# Tuning a minibinder against a Streptomyces DUF4326 protein

The target was a DUF4326 domain-containing protein from Streptomyces, possibly just one domain of it: MTSRIQRRRTSGWRKPDNCVIVSRPSRFGNPFTIKDAVEAEWSNPHSVCAEMYSEWLRVGTEGGWFNETYRIGKQVFDRRRILADLHLLRGKDLACTCPLPAPGQPDHCHAAVLLQLANQPA

The starting design was a helical minibinder of 63 residues: LKEFLKLFPNFFEAMKFLKKQLKEAGMDKEFRRILKDGKLSPKETFLAVFKLYLRVEKKKKLQ

Structure prediction before any mutation:
């Protein structure tokens, strides 16, 4: 059973075994940032960013909504590379800095999107 | 819509532009109401805001 792990930025935090960090600057990071969603005045920025990440990977450039790549600072996030490398995440716990959801609540994190995509039946 | 989105680095920058244009046109209340709907997906929300922007731009041309 794979799960979403909260990465802490504090000194002393160590990545668990069988875990991949997927927050930026990982290639699997979410280019749809919380900061940008807040600046655009979305009332549910975490949910919006996770949904845009999911749709970006699912749809790509079809319909003209998204680009194949996005630049955040010096880093470029590439949809095709993420999809090609999803197999590397299969069976792994995925870590991101987003707070974990309360029990029974949806996880509004792109790591949850990656968990679903990487572990889909073949 | 596609040509409009090409003018911006991403979806959020396009939304910020639309917010600014609608605020300058006195439509900030309508903009915020669309974002607060809660029933619309991010794409549907953007489309509703974009349609409002087009309506405002059309009125400017008729004046």
């Amino acid at each position: 059973m794979t799960s979403r792990i909260q990465r802490r930025r504090t000194s002393g935090w160590r990545k668990p075994d069988n875990c991949v960090i997927v927050s930026r600057p990982s290639r699997f990071g979410n280019p749809f940032t919380i900061k940008d969603a807040v600046e655009a005045e979305w009332s549910n920025p975490h949910s919006v960013c996770a949904e845009m990440y999911s749709e970006w990977l699912r749809v790509g450039t079809e319909g003209g909504w998204f680009n194949e790549t996005y630049r955040i600072g010096k880093q470029v996030f590439d949809r095709r590379r993420i999809l090609a490398d999803l197999h590397l995440l299969r069976g792994k716990d995925l870590a991101c800095t987003c707070p974990l959801p309360a029990p029974g609540q949806p996880d509004h994190c792109h790591a949850a999107v990656l968990l679903q995509l990487a572990n889909q039946p073949a | 819509l596609k040509e409009f989105l090409k003018l911006f680095p991403n979806f959020f920058e396009a939304m910020k532009f639309l917010k600014k244009q609608l605020k300058e046109a006195g439509m900030d209340k309508e903009f915020r109401r669309i974002l607060k709907d809660g029933k619309l997906s991010p794409k549907e929300t953007f489309l509703a805001v974009f349609k409002l922007y087009l309506r405002v731009e059309k009125k400017k041309k008729l004046q």

The site on the target combined nonpolar residues, including Trp42, Val48, Met52 and Trp65, with the acidic Asp36, Glu39, Glu41, Glu51 and Glu55. The binder faced it mainly with helices 2 and 4. Each step made one or two swaps in the best design so far, so swapped residues are always the binder's. All structures and effects described here are model predictions, untested by experiment.

## Helices 2 and 4 on the target's nonpolar surface

Step 1 put valine in place of Leu47, a helix 4 residue resting against the target's Trp65. Predicted affinity was essentially unchanged, and the starting design was kept. Valine still reached Trp65, suggesting that either branched side chain could serve.

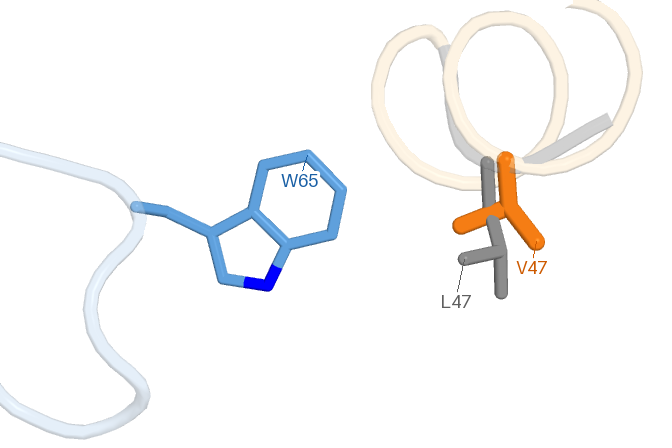
Valine in place of Leu47 beside the target's Trp65, with the old side chain gray, the new one orange and target residues blue. Only one of the repeated predictions is pictured each time, with dashes for its possible hydrogen bonds; the text follows the consensus of the predictions, so the two can differ.

Step 2 tried glutamate in place of Phe12, whose ring extended from helix 2 into a pocket formed by the target's Phe32, Asp36, Ala37, Trp42, Val48, Cys49 and Met52. The variant scored below the starting design and was dropped. It could not be placed reliably on the target. A carboxylate probably suited this largely nonpolar pocket poorly, especially beside Asp36.

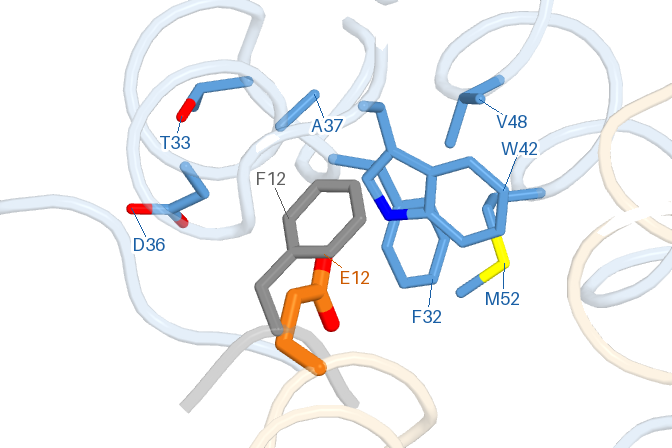
Glutamate in place of Phe12, with target residues including Phe32, Asp36, Trp42 and Met52.

Step 3 combined arginine in place of Lys16 with alanine in place of Leu35. On helix 2, Lys16 had formed salt bridges with the target's Asp36 and Glu39; on helix 3, Leu35 had leaned on the target's Glu41. The pair scored about level with the starting design and was not kept. Arginine retained only the Glu39 bridge, alanine just grazed the target, and the binder's Phe12 traded target Met52 for Ala40. These changes were apparently tolerable, or offset one another.

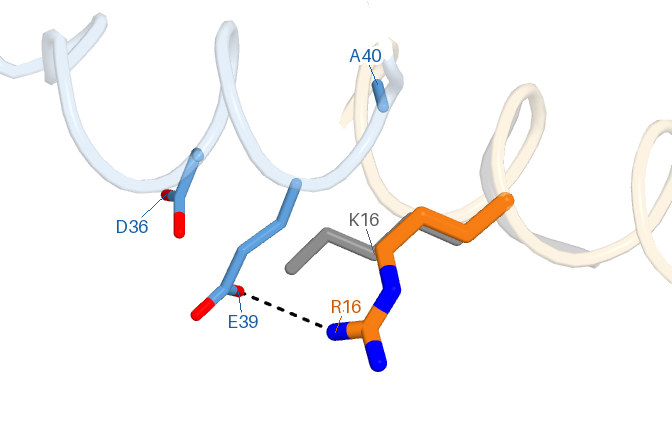
Arginine in place of Lys16 near the target's Asp36, Glu39 and Ala40.

Step 4 introduced methionine in place of Phe11 and valine in place of Met15, both on helix 2. Phe11 had touched the target's Trp42, Met52 and Trp65, and Met15 its Ala40 and Trp42. Predicted affinity was higher, making this the best design so far. Both new residues let go of Trp42 but kept their other partners, while the binder's Leu35 reached Trp42 and its Lys16 settled against target Asp36. Smaller side chains may have let the binder seat better, though neither swap could be credited alone.

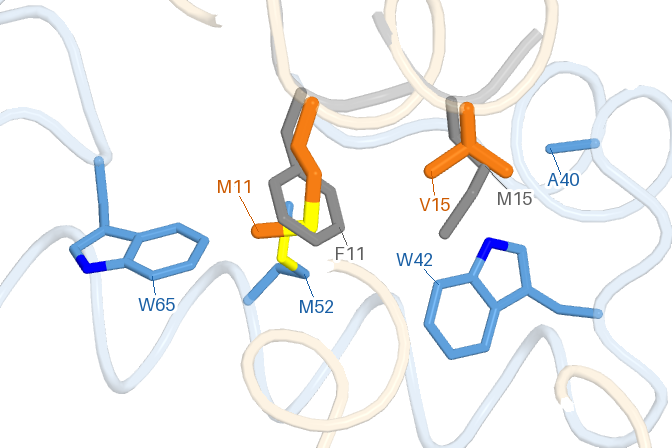
Methionine in place of Phe11 and valine in place of Met15, with the target's Ala40, Trp42, Met52 and Trp65.

Step 5 used valine in place of the pocket residue Phe12 and lysine in place of Leu54, a helix 4 residue with no lasting target contact. The design scored far below the best so far and was discarded. No dependable binding arrangement emerged. Valine probably underfilled the pocket, and the lysine may also have disturbed the binder's own packing.

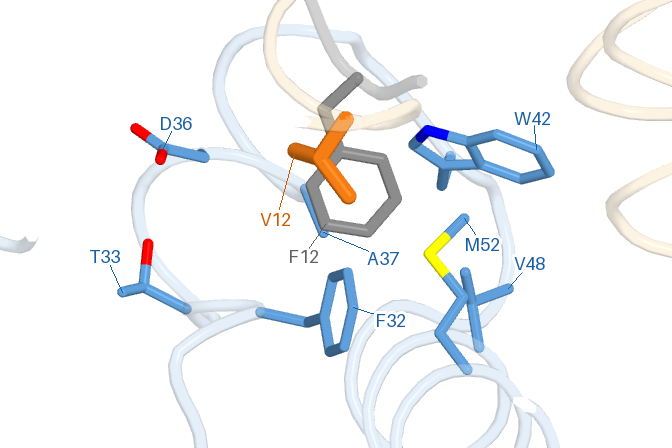
Valine in place of Phe12, with target residues including Phe32, Trp42, Val48 and Met52.

## The edges of the interface

Step 6 placed glutamine in place of Glu13, which sat on helix 2 close to the like-charged Asp36 of the target. Predicted affinity hardly moved, so Glu13 stayed. Glutamine hydrogen-bonded to Asp36, but the binder's Lys16 lost its hold on that residue, and its Pro9 lost a backbone hydrogen bond to target Asn67. Gains and losses may have cancelled.

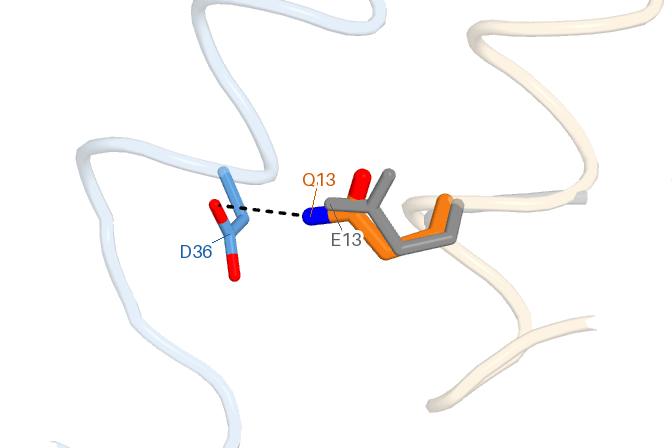
Glutamine in place of Glu13 next to the target's Asp36.

Step 7 brought glutamine in place of Leu5, which had touched the target's Trp65 from helix 1, and valine in place of Phe31, which had touched its Glu41 from helix 3. Predicted affinity was lower, and both were dropped. The binder's position became uncertain. Losing nonpolar bulk could have weakened either the interface or the helical bundle.

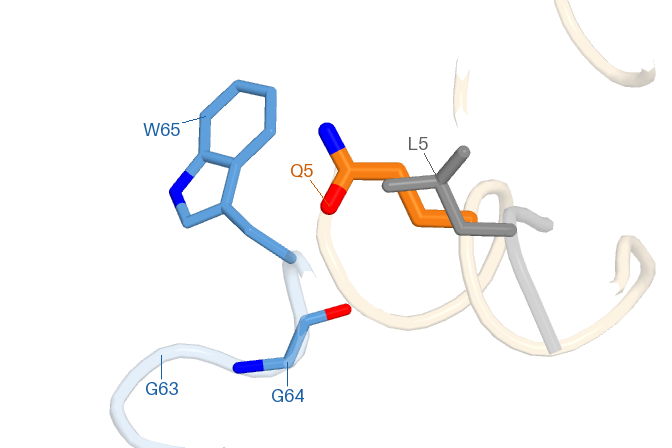
Glutamine in place of Leu5 by the target's Gly63, Gly64 and Trp65.

Step 8 paired glutamate in place of Lys16, the partner of the target's Asp36 and Glu39, with tyrosine in place of Ser41, a loop residue that brushed the target's Glu51. It scored far below the best design so far and was set aside. There was no trustworthy complex to inspect, but a negative charge facing those acids would be expected to repel them. The bulky tyrosine may have added to the cost.

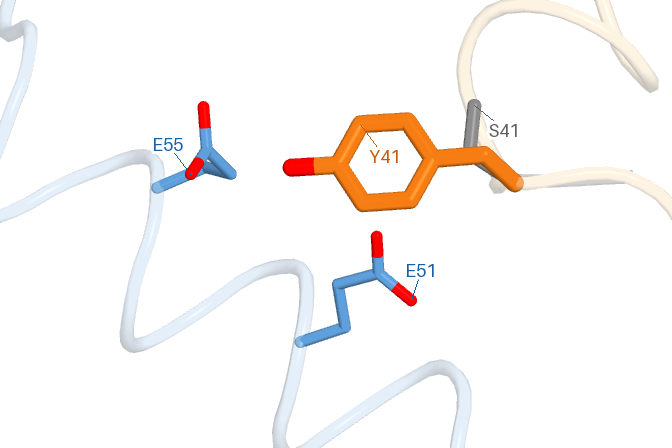
Tyrosine in place of Ser41 near the target's Glu51 and Glu55, with the variant overlaid on the earlier design's pose.

Step 9 again used tyrosine in place of Ser41, now with arginine in place of Pro42. That proline began helix 4 and lay against the target's Trp42, Val48, Glu51 and Met52. Predicted affinity came out lower, and neither swap was kept. The model found no convincing placement, perhaps because two large side chains crowded a spot suited to compact ones.

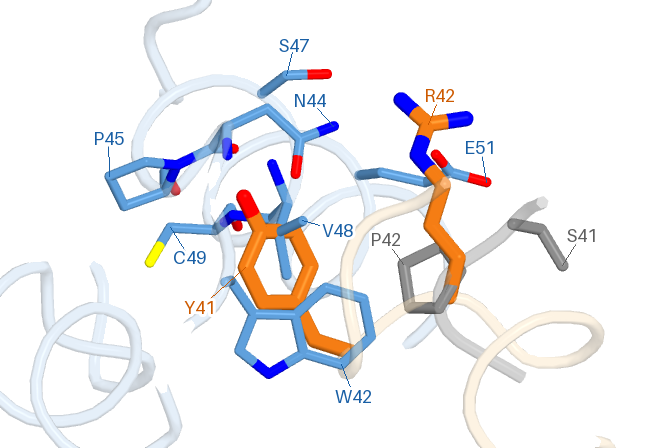
Arginine in place of Pro42 and tyrosine in place of Ser41, overlaid on the earlier design's pose near the target's Trp42, Val48 and Glu51.

Step 10 tested aspartate in place of Lys19 and asparagine in place of Leu35. From helix 2, Lys19 had made a salt bridge to the target's Glu41, while Leu35 had contacted its Glu41 and Trp42. The variant scored below the best design so far and went no further. It sat differently on the target, with Asp19 lacking a consistent partner and Asn35 making a backbone hydrogen bond to target Asn67. Reversing a charge and removing a nonpolar contact plausibly undermined the original arrangement.

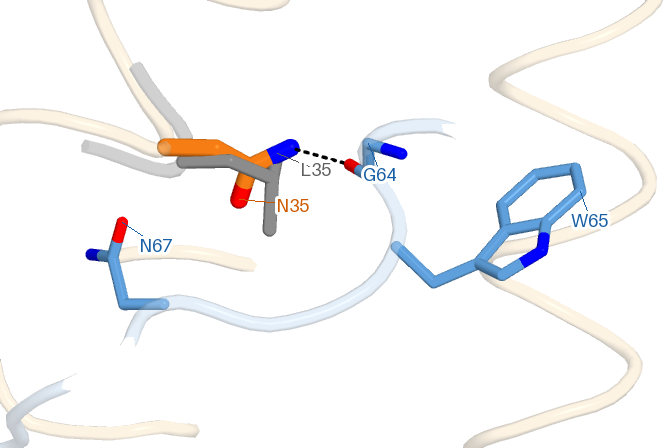
Asparagine in place of Leu35 near the target's Gly64, Trp65 and Asn67, with the old binder overlaid on the new pose.

## The starts of helices 2 and 4

Step 11 put threonine in place of Asn10, a loop residue against the target's Tyr70, and phenylalanine in place of Lys43. This helix 4 lysine had paired with the target's Glu55 while lying along its Trp65 and Phe66. With lower predicted affinity, the variant was dropped. Its binding geometry was unresolved, but phenylalanine could not have supplied the salt bridge, which was one possible cause.

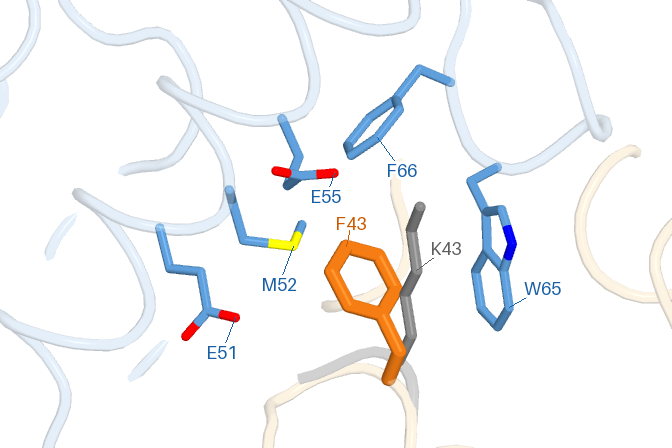
Phenylalanine in place of Lys43, with target residues including Glu55, Trp65 and Phe66.

Step 12 tried isoleucine in place of the same Lys43, along with asparagine in place of Ser41, near the target's Glu51. The design scored below the best so far and was not retained. Asparagine only skimmed Glu51, and isoleucine kept the aromatic contacts without the Glu55 bridge. Elsewhere, the binder's Met11 gained target Phe66 and its Phe31 lost target Glu41. Nonpolar contact seemed not to make up for the missing charge.

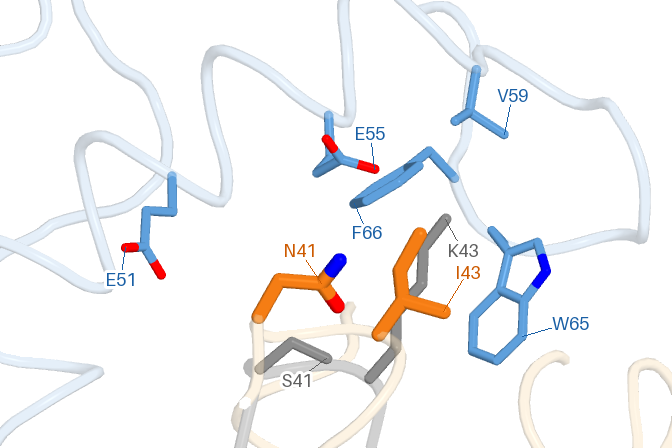
Isoleucine in place of Lys43 and asparagine in place of Ser41, near the target's Glu51, Glu55, Trp65 and Phe66.

Step 13 introduced arginine in place of Phe12, in the pocket, and histidine in place of Glu13, beside the target's Asp36. Predicted affinity was much lower, and the pair was rejected. No reliable complex was obtained. Burying arginine's charge was the likelier problem, although the histidine was not tested separately.

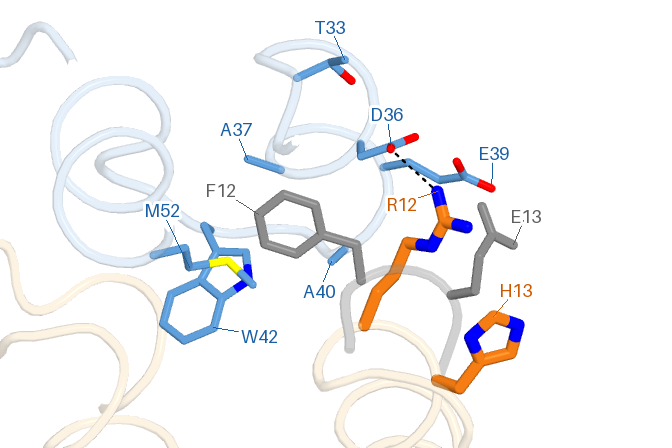
Arginine in place of Phe12 and histidine in place of Glu13, near the target's Asp36, Glu39, Trp42 and Met52.

Step 14 combined leucine in place of Phe12 with phenylalanine in place of Lys43, altering both the pocket residue and the partner of target Glu55. This scored far below the best design so far and was discarded. The binder had no clear resting place. Leucine may have been a poor substitute for a flat ring, compounding the loss of the salt bridge.

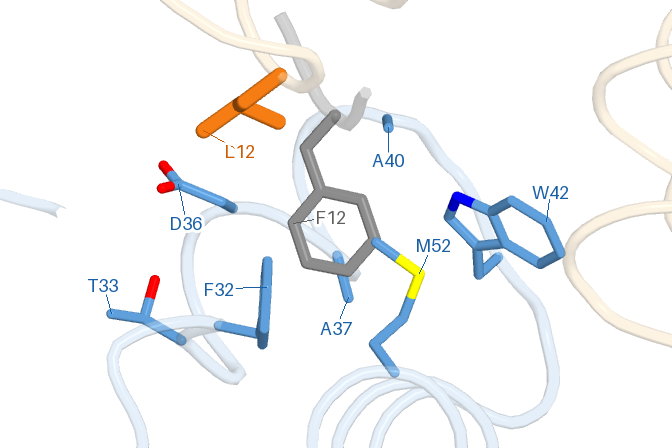
Leucine in place of Phe12, overlaid on the earlier design's pose among the target's Phe32, Ala37, Trp42 and Met52.

Step 15 made a single swap in the pocket, tryptophan in place of Phe12. Predicted affinity was far lower, so phenylalanine remained. The model could not position this variant with confidence. Tryptophan was probably too large, suggesting that the pocket selected for size and shape as well as nonpolar character.

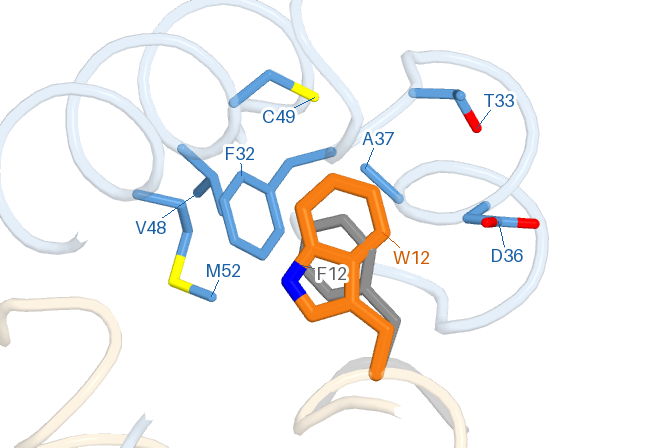
Tryptophan in place of Phe12, with target residues including Phe32, Val48, Cys49 and Met52.

## Contacts with the target's loops

Step 16 used glutamine in place of Pro9, a loop residue with a backbone hydrogen bond to the target's Asn67. The variant scored above the best design so far and replaced it. Glutamine only lightly touched the target's Asn67 and Tyr70, and the binder's Arg32 lost its salt bridge to target Glu41. The contacts did not explain the gain.

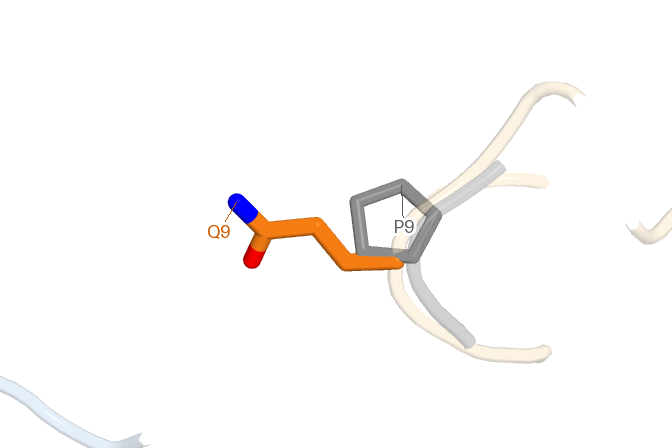
Glutamine in place of Pro9, with no target residue near enough to be drawn.

Step 17 tested phenylalanine in place of Lys43 by itself, at the position touching the target's Glu55, Trp65 and Phe66. Predicted affinity was lower, and lysine stayed. The ring contacted those residues and the target's Met52, but the salt bridge was gone and the binder's Pro42 lost Met52. Together with the isoleucine variant, this suggested that the positive charge was worth more than extra nonpolar surface.

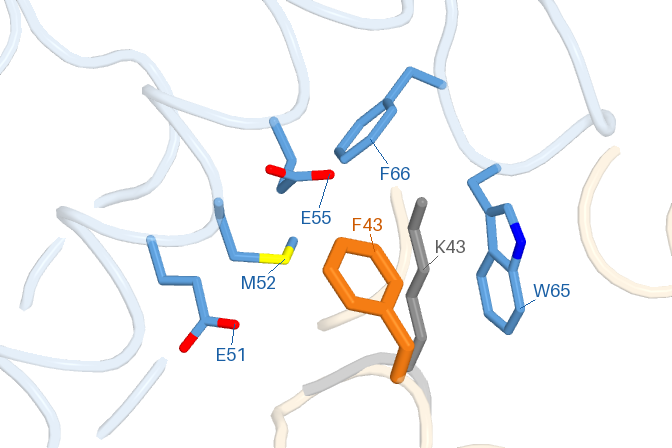
Phenylalanine in place of Lys43 among the target's Glu51, Met52, Glu55, Trp65 and Phe66.

Step 18 put methionine in place of both Leu1, at the chain's tip against the target's Trp65, and Leu35, against its Glu41 and Trp42. Predicted affinity was much higher, and this became the best design so far. Both methionines preserved those contacts, and Met35 added a backbone hydrogen bond to the target's Ser43. Its flexible, unbranched side chain may have helped helix 3 settle against that loop, though Met1 could also have contributed.

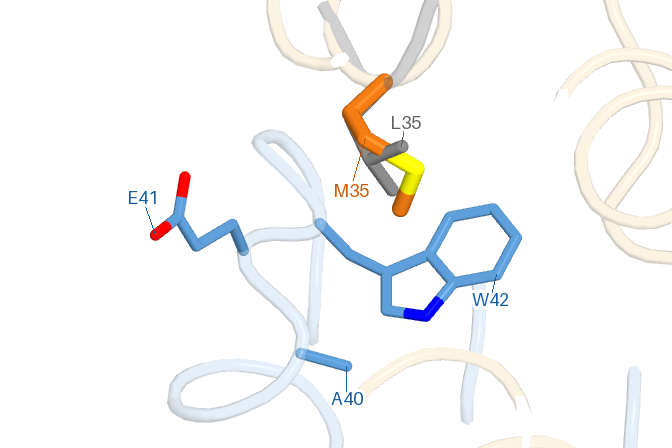
Methionine in place of Leu35 beside the target's Ala40, Glu41 and Trp42.

Step 19 tried proline in place of Gln9, which grazed the target's Asn67, Tyr70 and Arg71, and leucine in place of Met35, which met its Glu41, Trp42 and Ser43. The result scored below the best design so far and was not adopted. The hydrogen bond to Asn67 and the bridge from binder Arg32 to Glu41 returned, while the bond to Ser43 disappeared. Since Met1 was still present, Gln9, Met35 or both appeared to matter.

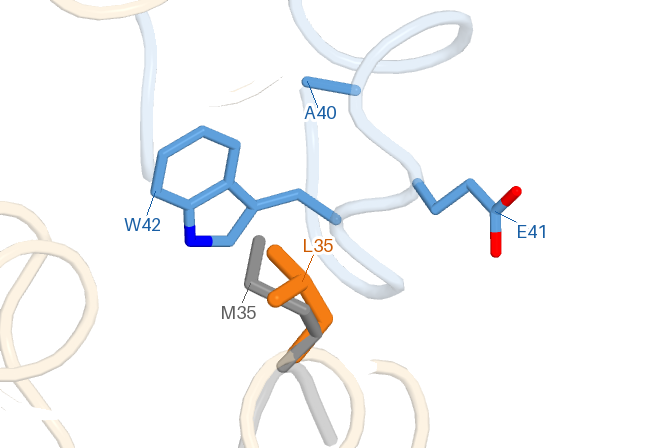
Leucine in place of Met35 beside the target's Ala40, Glu41 and Trp42.

## The interface as a whole

The best design overall came from step 18 and scored far above the start. It carried Met1, Gln9, Met11, Val15 and Met35, and its interface was predicted with confidence.

Its sequence was: MKEFLKLFQNMFEAVKFLKKQLKEAGMDKEFRRIMKDGKLSPKETFLAVFKLYLRVEKKKKLQ

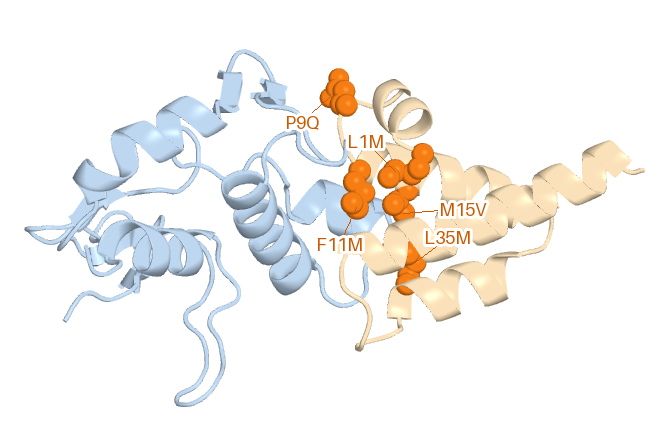
The final complex, with the target pale blue, the binder pale orange and side chains that differ from the start as orange spheres.

The predictions favored phenylalanine at binder position 12, in the pocket bounded by the target's Phe32, Trp42, Val48 and Met52. Every variant with a charged, smaller or larger residue there scored lower, though only glutamate and tryptophan were tested alone. They also favored positive side chains facing the target's acids: Lys43 at Glu55 most clearly and, judging from paired swaps, lysine or arginine at position 16 near Asp36 and Glu39, and Lys19 at Glu41.

Around these anchors, the favored binder covered the target's Trp65 with nonpolar residues at positions 1, 5, 11, 46 and 47, and met its Trp42 with Met11, Val15 and Met35. It kept compact residues at 41 and 42, and glutamine outscored proline at 9. The predictions argued against acids at 16 or 19, bulky residues at 41 and 42, and trading the charge at 43 for a nonpolar side chain.